Researcher: The target is a YCII-related domain-containing protein: MSTSAPQTPTKLIVLAAFVRDEEGELRPAFEPQECQSEIQAKHRAMLMASGGAYAGVLSWWREADLINGEFGEPVEIYRWGEVPEME

The starting binder is a nanobody: QVQLVESGGGVVQPGRSLRLSCAASGFTSTIVFMGWYRQAPGKQRELVASIRVVLGRINYADSVKGRFTISRDNSKNTMYLQMNSLKPEDTAVYYCARLSFSSDDFYKVKMYWGQGTQVTVSS

Modelled complex:
Amino acid sequence: MSTSAPQTPTKLIVLAAFVRDEEGELRPAFEPQECQSEIQAKHRAMLMASGGAYAGVLSWWREADLINGEFGEPVEIYRWGEVPEME
Amino acid sequence: QVQLVESGGGVVQPGRSLRLSCAASGFTSTIVFMGWYRQAPGKQRELVASIRVVLGRINYADSVKGRFTISRDNSKNTMYLQMNSLKPEDTAVYYCARLSFSSDDFYKVKMYWGQGTQVTVSS
């Protein structure tokens, strides 16, 4: 556990959506996308959830120190519907 | 099953060029980030050049801007680092790395590293 804050952490902000296929299996609707901000990610996720095209929507961020390759805990931004189990 | 293999390192004189390659295999998930790092003896590892794959953004360390160019060939699943106008200060072990989503847990991202290739710039 670090005893000091990273100087330039980068937020990795991600948006994902899921659909069920003909066999009922939950699958990503598209490749997960990085978003430029949490606000953008939340707005896009809410539109996706209300639009009826997806079974589930998930957005999260984590701090990423891309210089050292270290990552913080994921922080959920938005969740709706059916989302794959985390484990 | 994911494997990153660097090649193209060597010993060159100052002012010359080298092209590093990072061949990837076993990809089954979306790549978020790809990068070249370097570490000289006694120094901290530094990020030299990177691509945010989905966003399409490329960044360089100030010390290599204008001299190094990162690129990809998706058909060969290979990333490159073109290093022009090499200086002795560029001497280091160069590593390729990538950040991708875990196949087991989309909340998780994982950094994968190659084993490194030595670049030596000396008279």

With residues numbered sequentially along each chain, how does it sit?

Modeller: Every structure and binding effect here is predicted, and none is measured. The binder's CDR3 loop lies across the target's strands, with Leu99, Phe101, Tyr107 and Val109 against a largely hydrophobic surface that includes target Leu12, Val14, Trp60 and Phe71. CDR2 meets the more polar stretch around target Glu34, while the binder's Phe33 and Tyr37 rest on target Leu66.

Researcher: Binder Arg52, in CDR2, forms a salt bridge with target Glu34. Would Arg52 to Lys be a step backward?

Modeller: No, the prediction is more like standing still. Lysine makes the same salt bridge, so either positive side chain seems to serve. The starting design remains the parent, on which the next candidate is built.

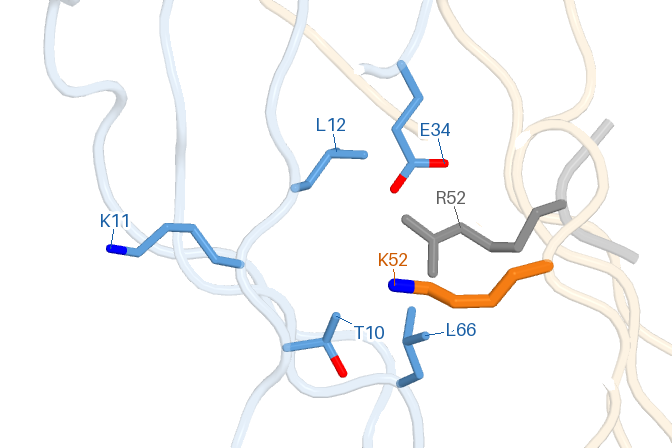
Arg52 to Lys near target Glu34, with the old side chain gray, the new one orange and target residues blue. Each close-up shows one of several predicted models, with close polar atoms joined by dashes; the text goes by what most predictions agree on, which may be fewer bonds.

Researcher: In CDR3, Leu99 leans on target Phe71. Is the Leu99 to Lys candidate a poorer binder than the parent?

Modeller: Yes, it is predicted to be far poorer, and it is dropped. The lysine cannot be placed reliably, so its contacts are unknown. A charge probably fares badly where leucine covers a nonpolar ring.

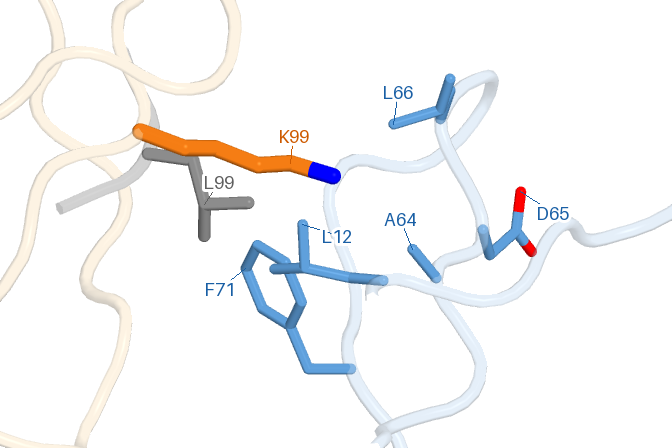
Leu99 to Lys, with target Leu12, Leu66 and Phe71.

Researcher: Lys108 in CDR3 only grazes target Arg62. Does Lys108 to Gly enhance affinity, reduce it or leave it alone?

Modeller: It enhances predicted affinity, and this candidate becomes the parent. Glycine makes no lasting target contact, though the binder's framework Arg45 gains a hydrogen bond to the backbone of target Ile67. Glycine may let the loop settle more comfortably, and removing a positive charge beside Arg62 could also help.

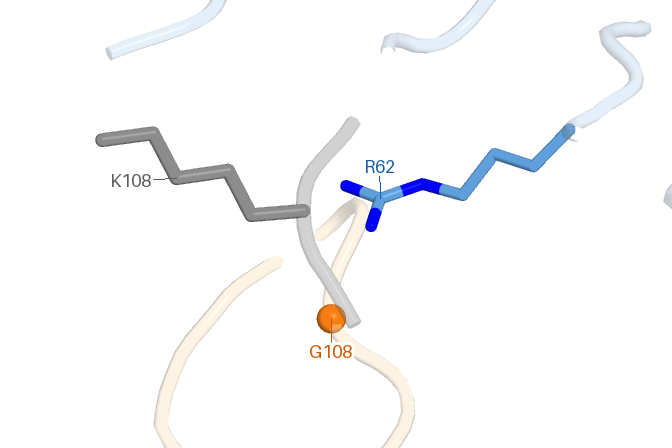
Lys108 to Gly beside target Arg62.

Researcher: Phe106, in the same loop, touches target Phe18, Pro28 and Pro84. With Phe106 to Pro, would the complex be more or less stable?

Modeller: More stable, as modelled, so proline is carried forward. It sits against target Leu58, Val83 and Pro84, with a backbone hydrogen bond to Trp60. Binder Tyr107 trades a hydrogen bond to the target's Pro84 backbone for one to Arg79, and binder Val109 picks up contact with target Arg62. Proline's rigid ring may hold the loop in a shape that suits the strand.

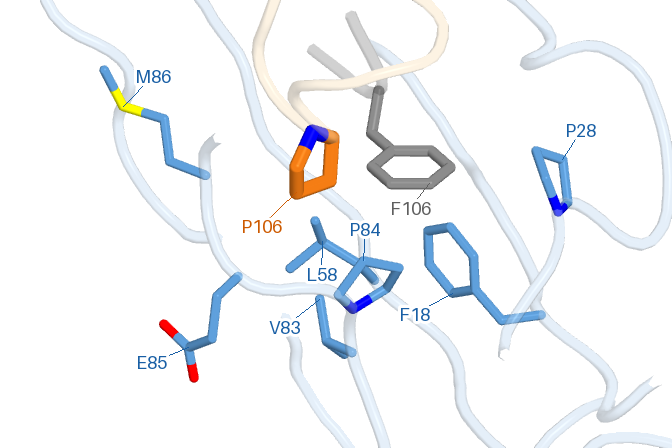
Phe106 to Pro, with target Phe18, Pro28, Leu58, Val83 and Pro84.

Researcher: Val54 in CDR2 rests against target Glu34. Would you expect Val54 to Gln to destabilise the complex?

Modeller: No, the complex is expected to be stabilised, and this is the new parent. Glutamine contacts target Gln33 and Glu34 and hydrogen bonds to the Glu34 backbone, while binder Thr30 gains a bond to target Glu31. The longer, polar side chain probably helps by engaging a backbone group in a way valine's cannot.

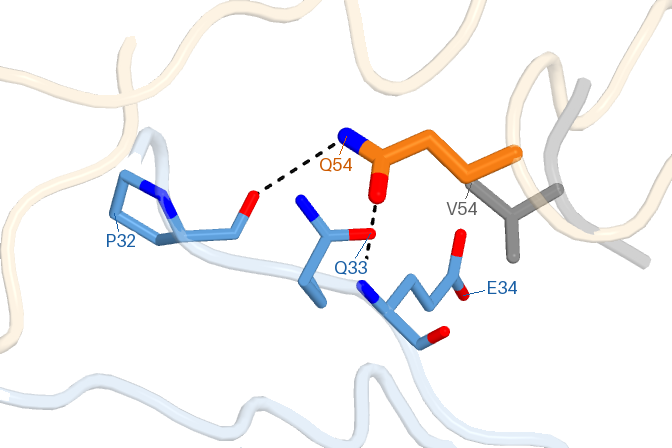
Val54 to Gln alongside target Pro32, Gln33 and Glu34.

Researcher: Arg57 in CDR2 hydrogen bonds to target Gln36. Would Arg57 to Gln set the binder back?

Modeller: No, predicted binding stays about level, and the parent stands. Glutamine has no consistent contact with the target, and binder Thr30 loses its backbone bond to target Glu31. The bond to Gln36 appears to be worth little.

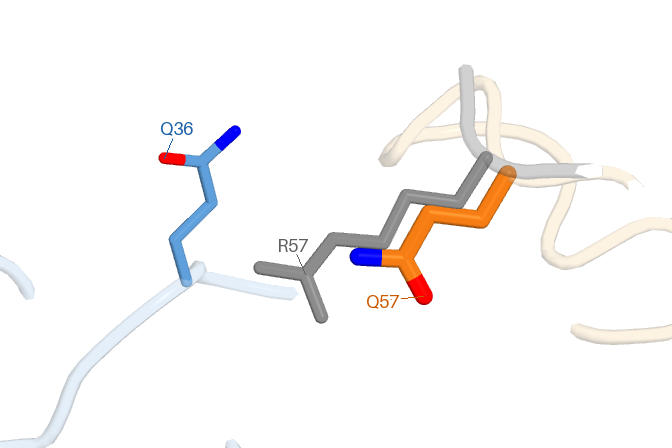
Arg57 to Gln near target Gln36.

Researcher: Arg57 to Ser puts a much shorter side chain opposite target Gln36. Is that a poorer binder than the parent?

Modeller: No, it is computed to be equivalent, and arginine stays. Serine does not hold on to the target either, and binder Arg52 loses a hydrogen bond to target Thr10. Water may satisfy Gln36 about as well as arginine does.

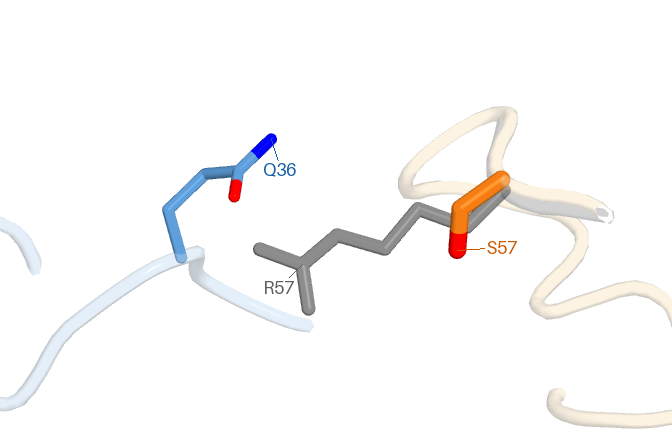
Arg57 to Ser near target Gln36.

Researcher: In the current parent, binder Arg52 bonds to target Thr10 and the Lys11 backbone as well as pairing with Glu34. How would you categorise Arg52 to Lys here: enhancing, reducing or neutral?

Modeller: Neutral for predicted affinity, so the parent is unchanged. Lysine lies against Glu34 and keeps the salt bridge, but both hydrogen bonds go, as does binder Thr30's backbone bond to target Glu31. That suggests the charge pairing is the more useful part of arginine's role.

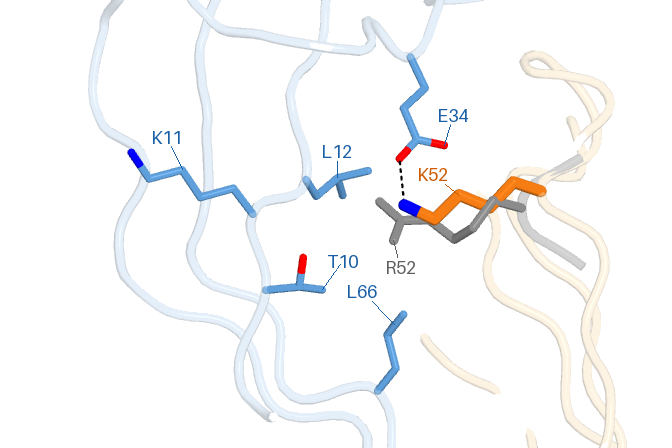
Arg52 to Lys, with target Thr10, Lys11 and Glu34.

Researcher: Val109 in CDR3 nestles against target Leu12 and Phe71. If Val109 to Thr went in, would the complex be more or less stable?

Modeller: Less stable, by prediction, so valine stays. Threonine keeps Phe71 and hydrogen bonds to target Arg62, but loses Leu12. The two side chains are similar in shape, so the likely cost is a hydroxyl replacing a methyl in a greasy spot.

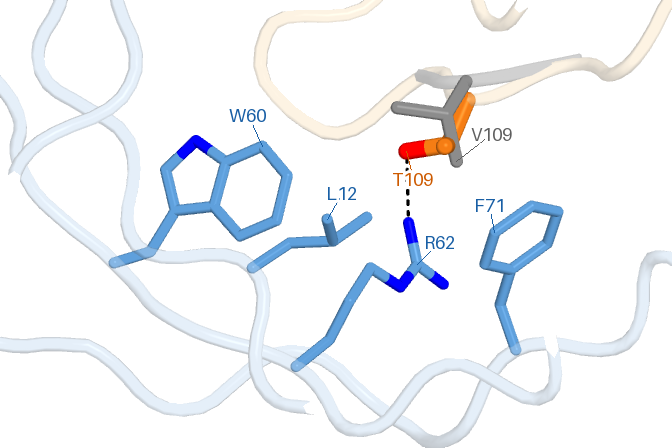
Val109 to Thr among target Leu12, Trp60, Arg62 and Phe71.

Researcher: Tyr107 in CDR3 covers target Leu58, Trp60 and Pro74, hydrogen bonds to Arg79, and bonds through its backbone to Arg62. Would Tyr107 to Thr destabilise the complex?

Modeller: No, stability is expected to stay about the same, and the parent is retained. Threonine keeps Trp60, Pro74 and the backbone bond, gives up Leu58 and Arg79, and adds a hydrogen bond to Arg62. Binder Phe101 also comes against target Trp60. These gains may offset the missing ring.

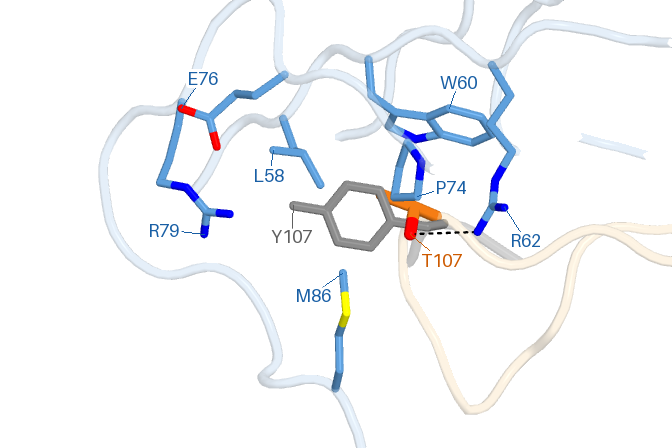
Tyr107 to Thr, with target Trp60, Arg62, Pro74 and Arg79.

Researcher: The binder's Gly108 only brushes target Arg62. Does Gly108 to Glu make a poorer binder than the parent?

Modeller: Yes, a poorer one in the predictions, and glycine is kept. Glutamate hardly engages Arg62 despite the opposite charge, and binder Thr30 and Arg52 lose bonds to target Glu31 and Thr10 respectively. Since glycine beats both lysine and glutamate, small size or backbone freedom probably matters more than the sign of the charge.

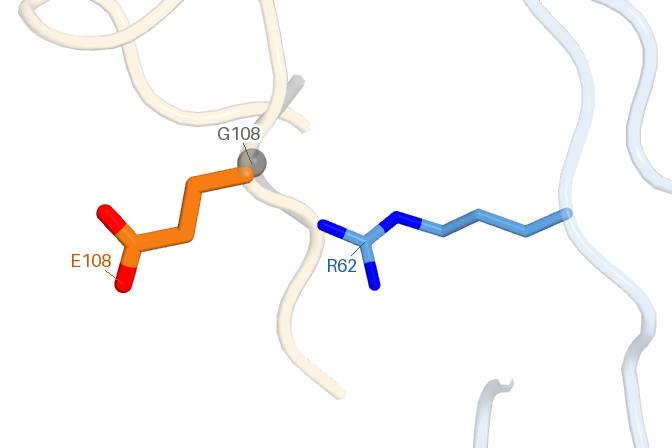
Gly108 to Glu beside target Arg62.

Researcher: Tyr107 to Phe removes the hydroxyl from the binder side chain that bonds to target Arg79. Is that affinity-enhancing, affinity-reducing or neutral?

Modeller: Affinity-reducing, as computed, so tyrosine remains. Phenylalanine keeps the ring contacts and the backbone bond, and even reaches target Met86, but the Arg79 bond is gone. Taken with threonine, this suggests that the position benefits from a hydroxyl able to reach a target arginine.

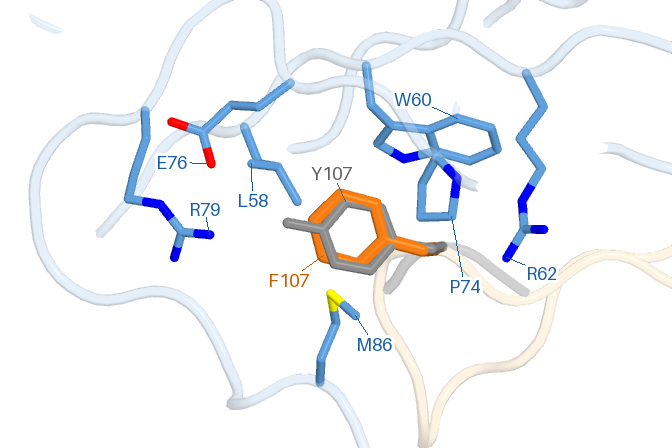
Tyr107 to Phe, with target Leu58, Trp60, Arg79 and Met86.

Researcher: Val109 to Asp puts a charge where the binder meets target Leu12 and Phe71. Would the complex be more or less stable?

Modeller: It is modelled as less stable, and the change is set aside. Aspartate touches Phe71 and forms a salt bridge with target Arg62, but leaves Leu12. Binder Arg52, Pro106 and Tyr107 also lose hydrogen bonds to target Lys11, Trp60 and Arg79 respectively. The ion pair apparently cannot repay these losses and the cost of stripping water from a charge.

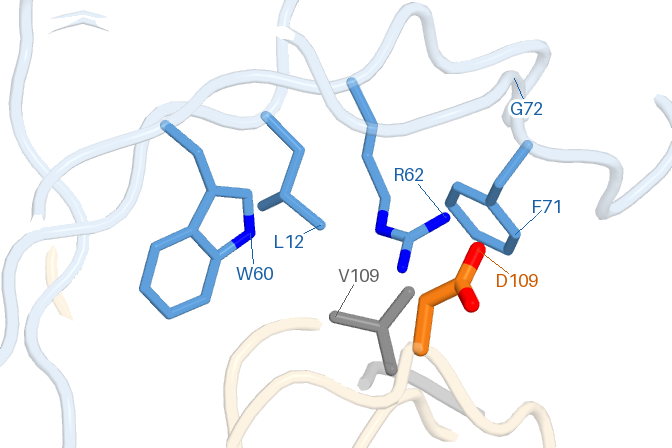
Val109 to Asp among target Leu12, Arg62 and Phe71.

Researcher: Leu55 in CDR2 lies along target Glu34, Cys35 and Gln36. Would you expect Leu55 to Trp to destabilise the complex?

Modeller: Yes, destabilisation is predicted, so leucine stays. Tryptophan touches the same residues, which leaves the result largely unexplained. Binder Arg52 does lose its bond to the target's Lys11 backbone, perhaps because the bulky ring disturbs CDR2.

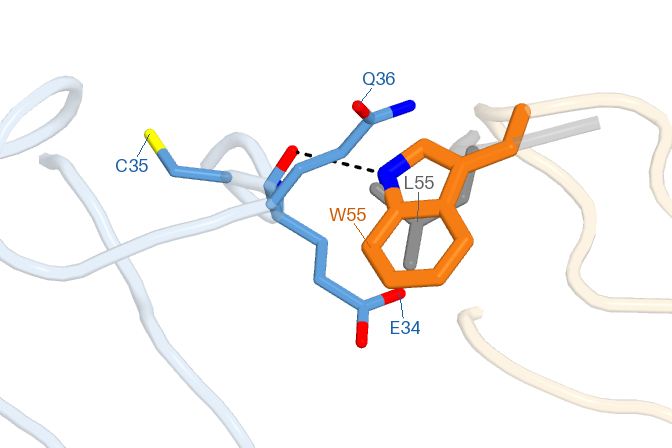
Leu55 to Trp alongside target Glu34, Cys35 and Gln36.

Researcher: Asp105 in CDR3 contacts target Met86. Would Asp105 to Asn be a step backward?

Modeller: No, predicted binding hardly moves, and the parent is kept. Asparagine only skims target Met86 and Glu87, and binder Arg52 loses its bond to target Thr10. The negative charge seems unimportant at this end of the target chain.

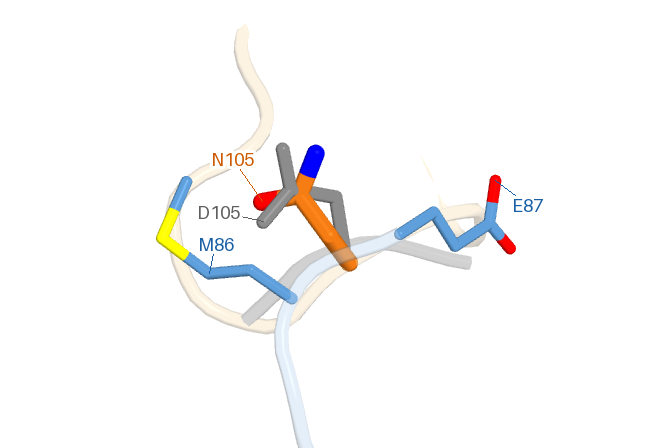
Asp105 to Asn near target Met86 and Glu87.

Researcher: Val109 to Gly removes the binder side chain that meets target Leu12 and Phe71. Is this candidate a poorer binder than the parent?

Modeller: Yes, it is predicted to be much poorer, and it is not adopted. Glycine loses both contacts and merely grazes target Arg62. Binder Phe101 gains contact with target Trp60, but binder Arg45 loses its bond to target Ile67. Threonine and aspartate at least cover Phe71, whereas glycine probably leaves a hollow.

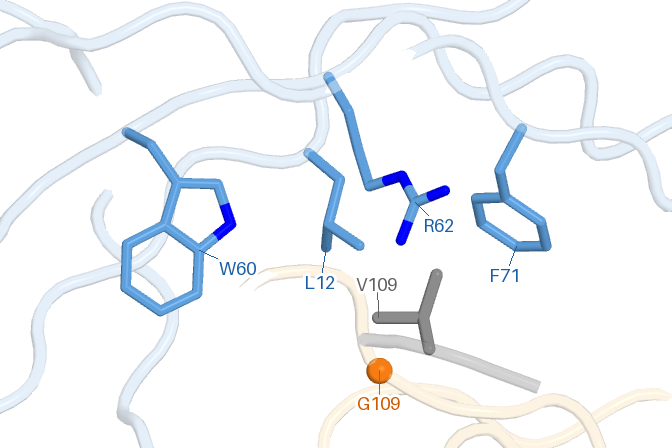
Val109 to Gly among target Leu12, Trp60, Arg62 and Phe71.

Researcher: Which design comes out best overall?

Modeller: The one carrying Lys108 to Gly, Phe106 to Pro and Val54 to Gln: QVQLVESGGGVVQPGRSLRLSCAASGFTSTIVFMGWYRQAPGKQRELVASIRVQLGRINYADSVKGRFTISRDNSKNTMYLQMNSLKPEDTAVYYCARLSFSSDDPYGVKMYWGQGTQVTVSS

It is predicted to bind far better than the starting design, with moderate confidence in the modelled interface.

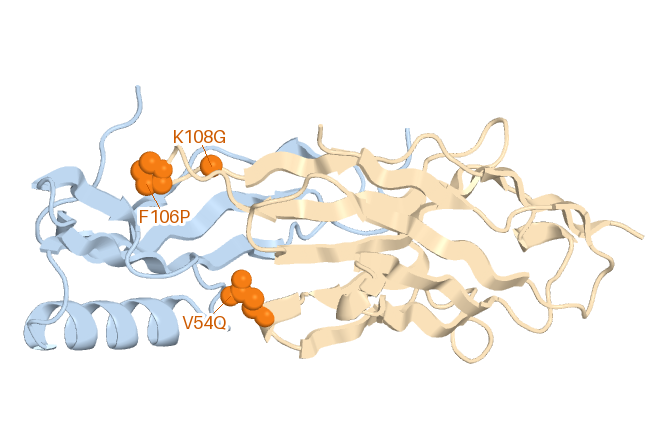
The whole final complex, with the target pale blue, the binder pale orange and side chains that differ from the start as orange spheres.

Researcher: What does this target want from a binder?

Modeller: The predictions favor nonpolar side chains at binder positions 99 and 109, with leucine and valine covering target Phe71 and the valine also reaching Leu12. Within that loop they favor proline at 106 and glycine at 108, probably for backbone shape, and a hydroxyl-bearing tyrosine or threonine at 107 that bonds to a target arginine.

In CDR2, they favor glutamine at 54 to engage the backbone of target Glu34, and accept either arginine or lysine at 52 to pair with its charge. Binder positions 57 and 105 tolerate the polar replacements tried.

They weigh most heavily against lysine at 99 and glycine at 109. They also disfavor long charged side chains at 108, phenylalanine at 107, tryptophan at 55, and giving up hydrophobic contact at 109 for a hydrogen bond or salt bridge.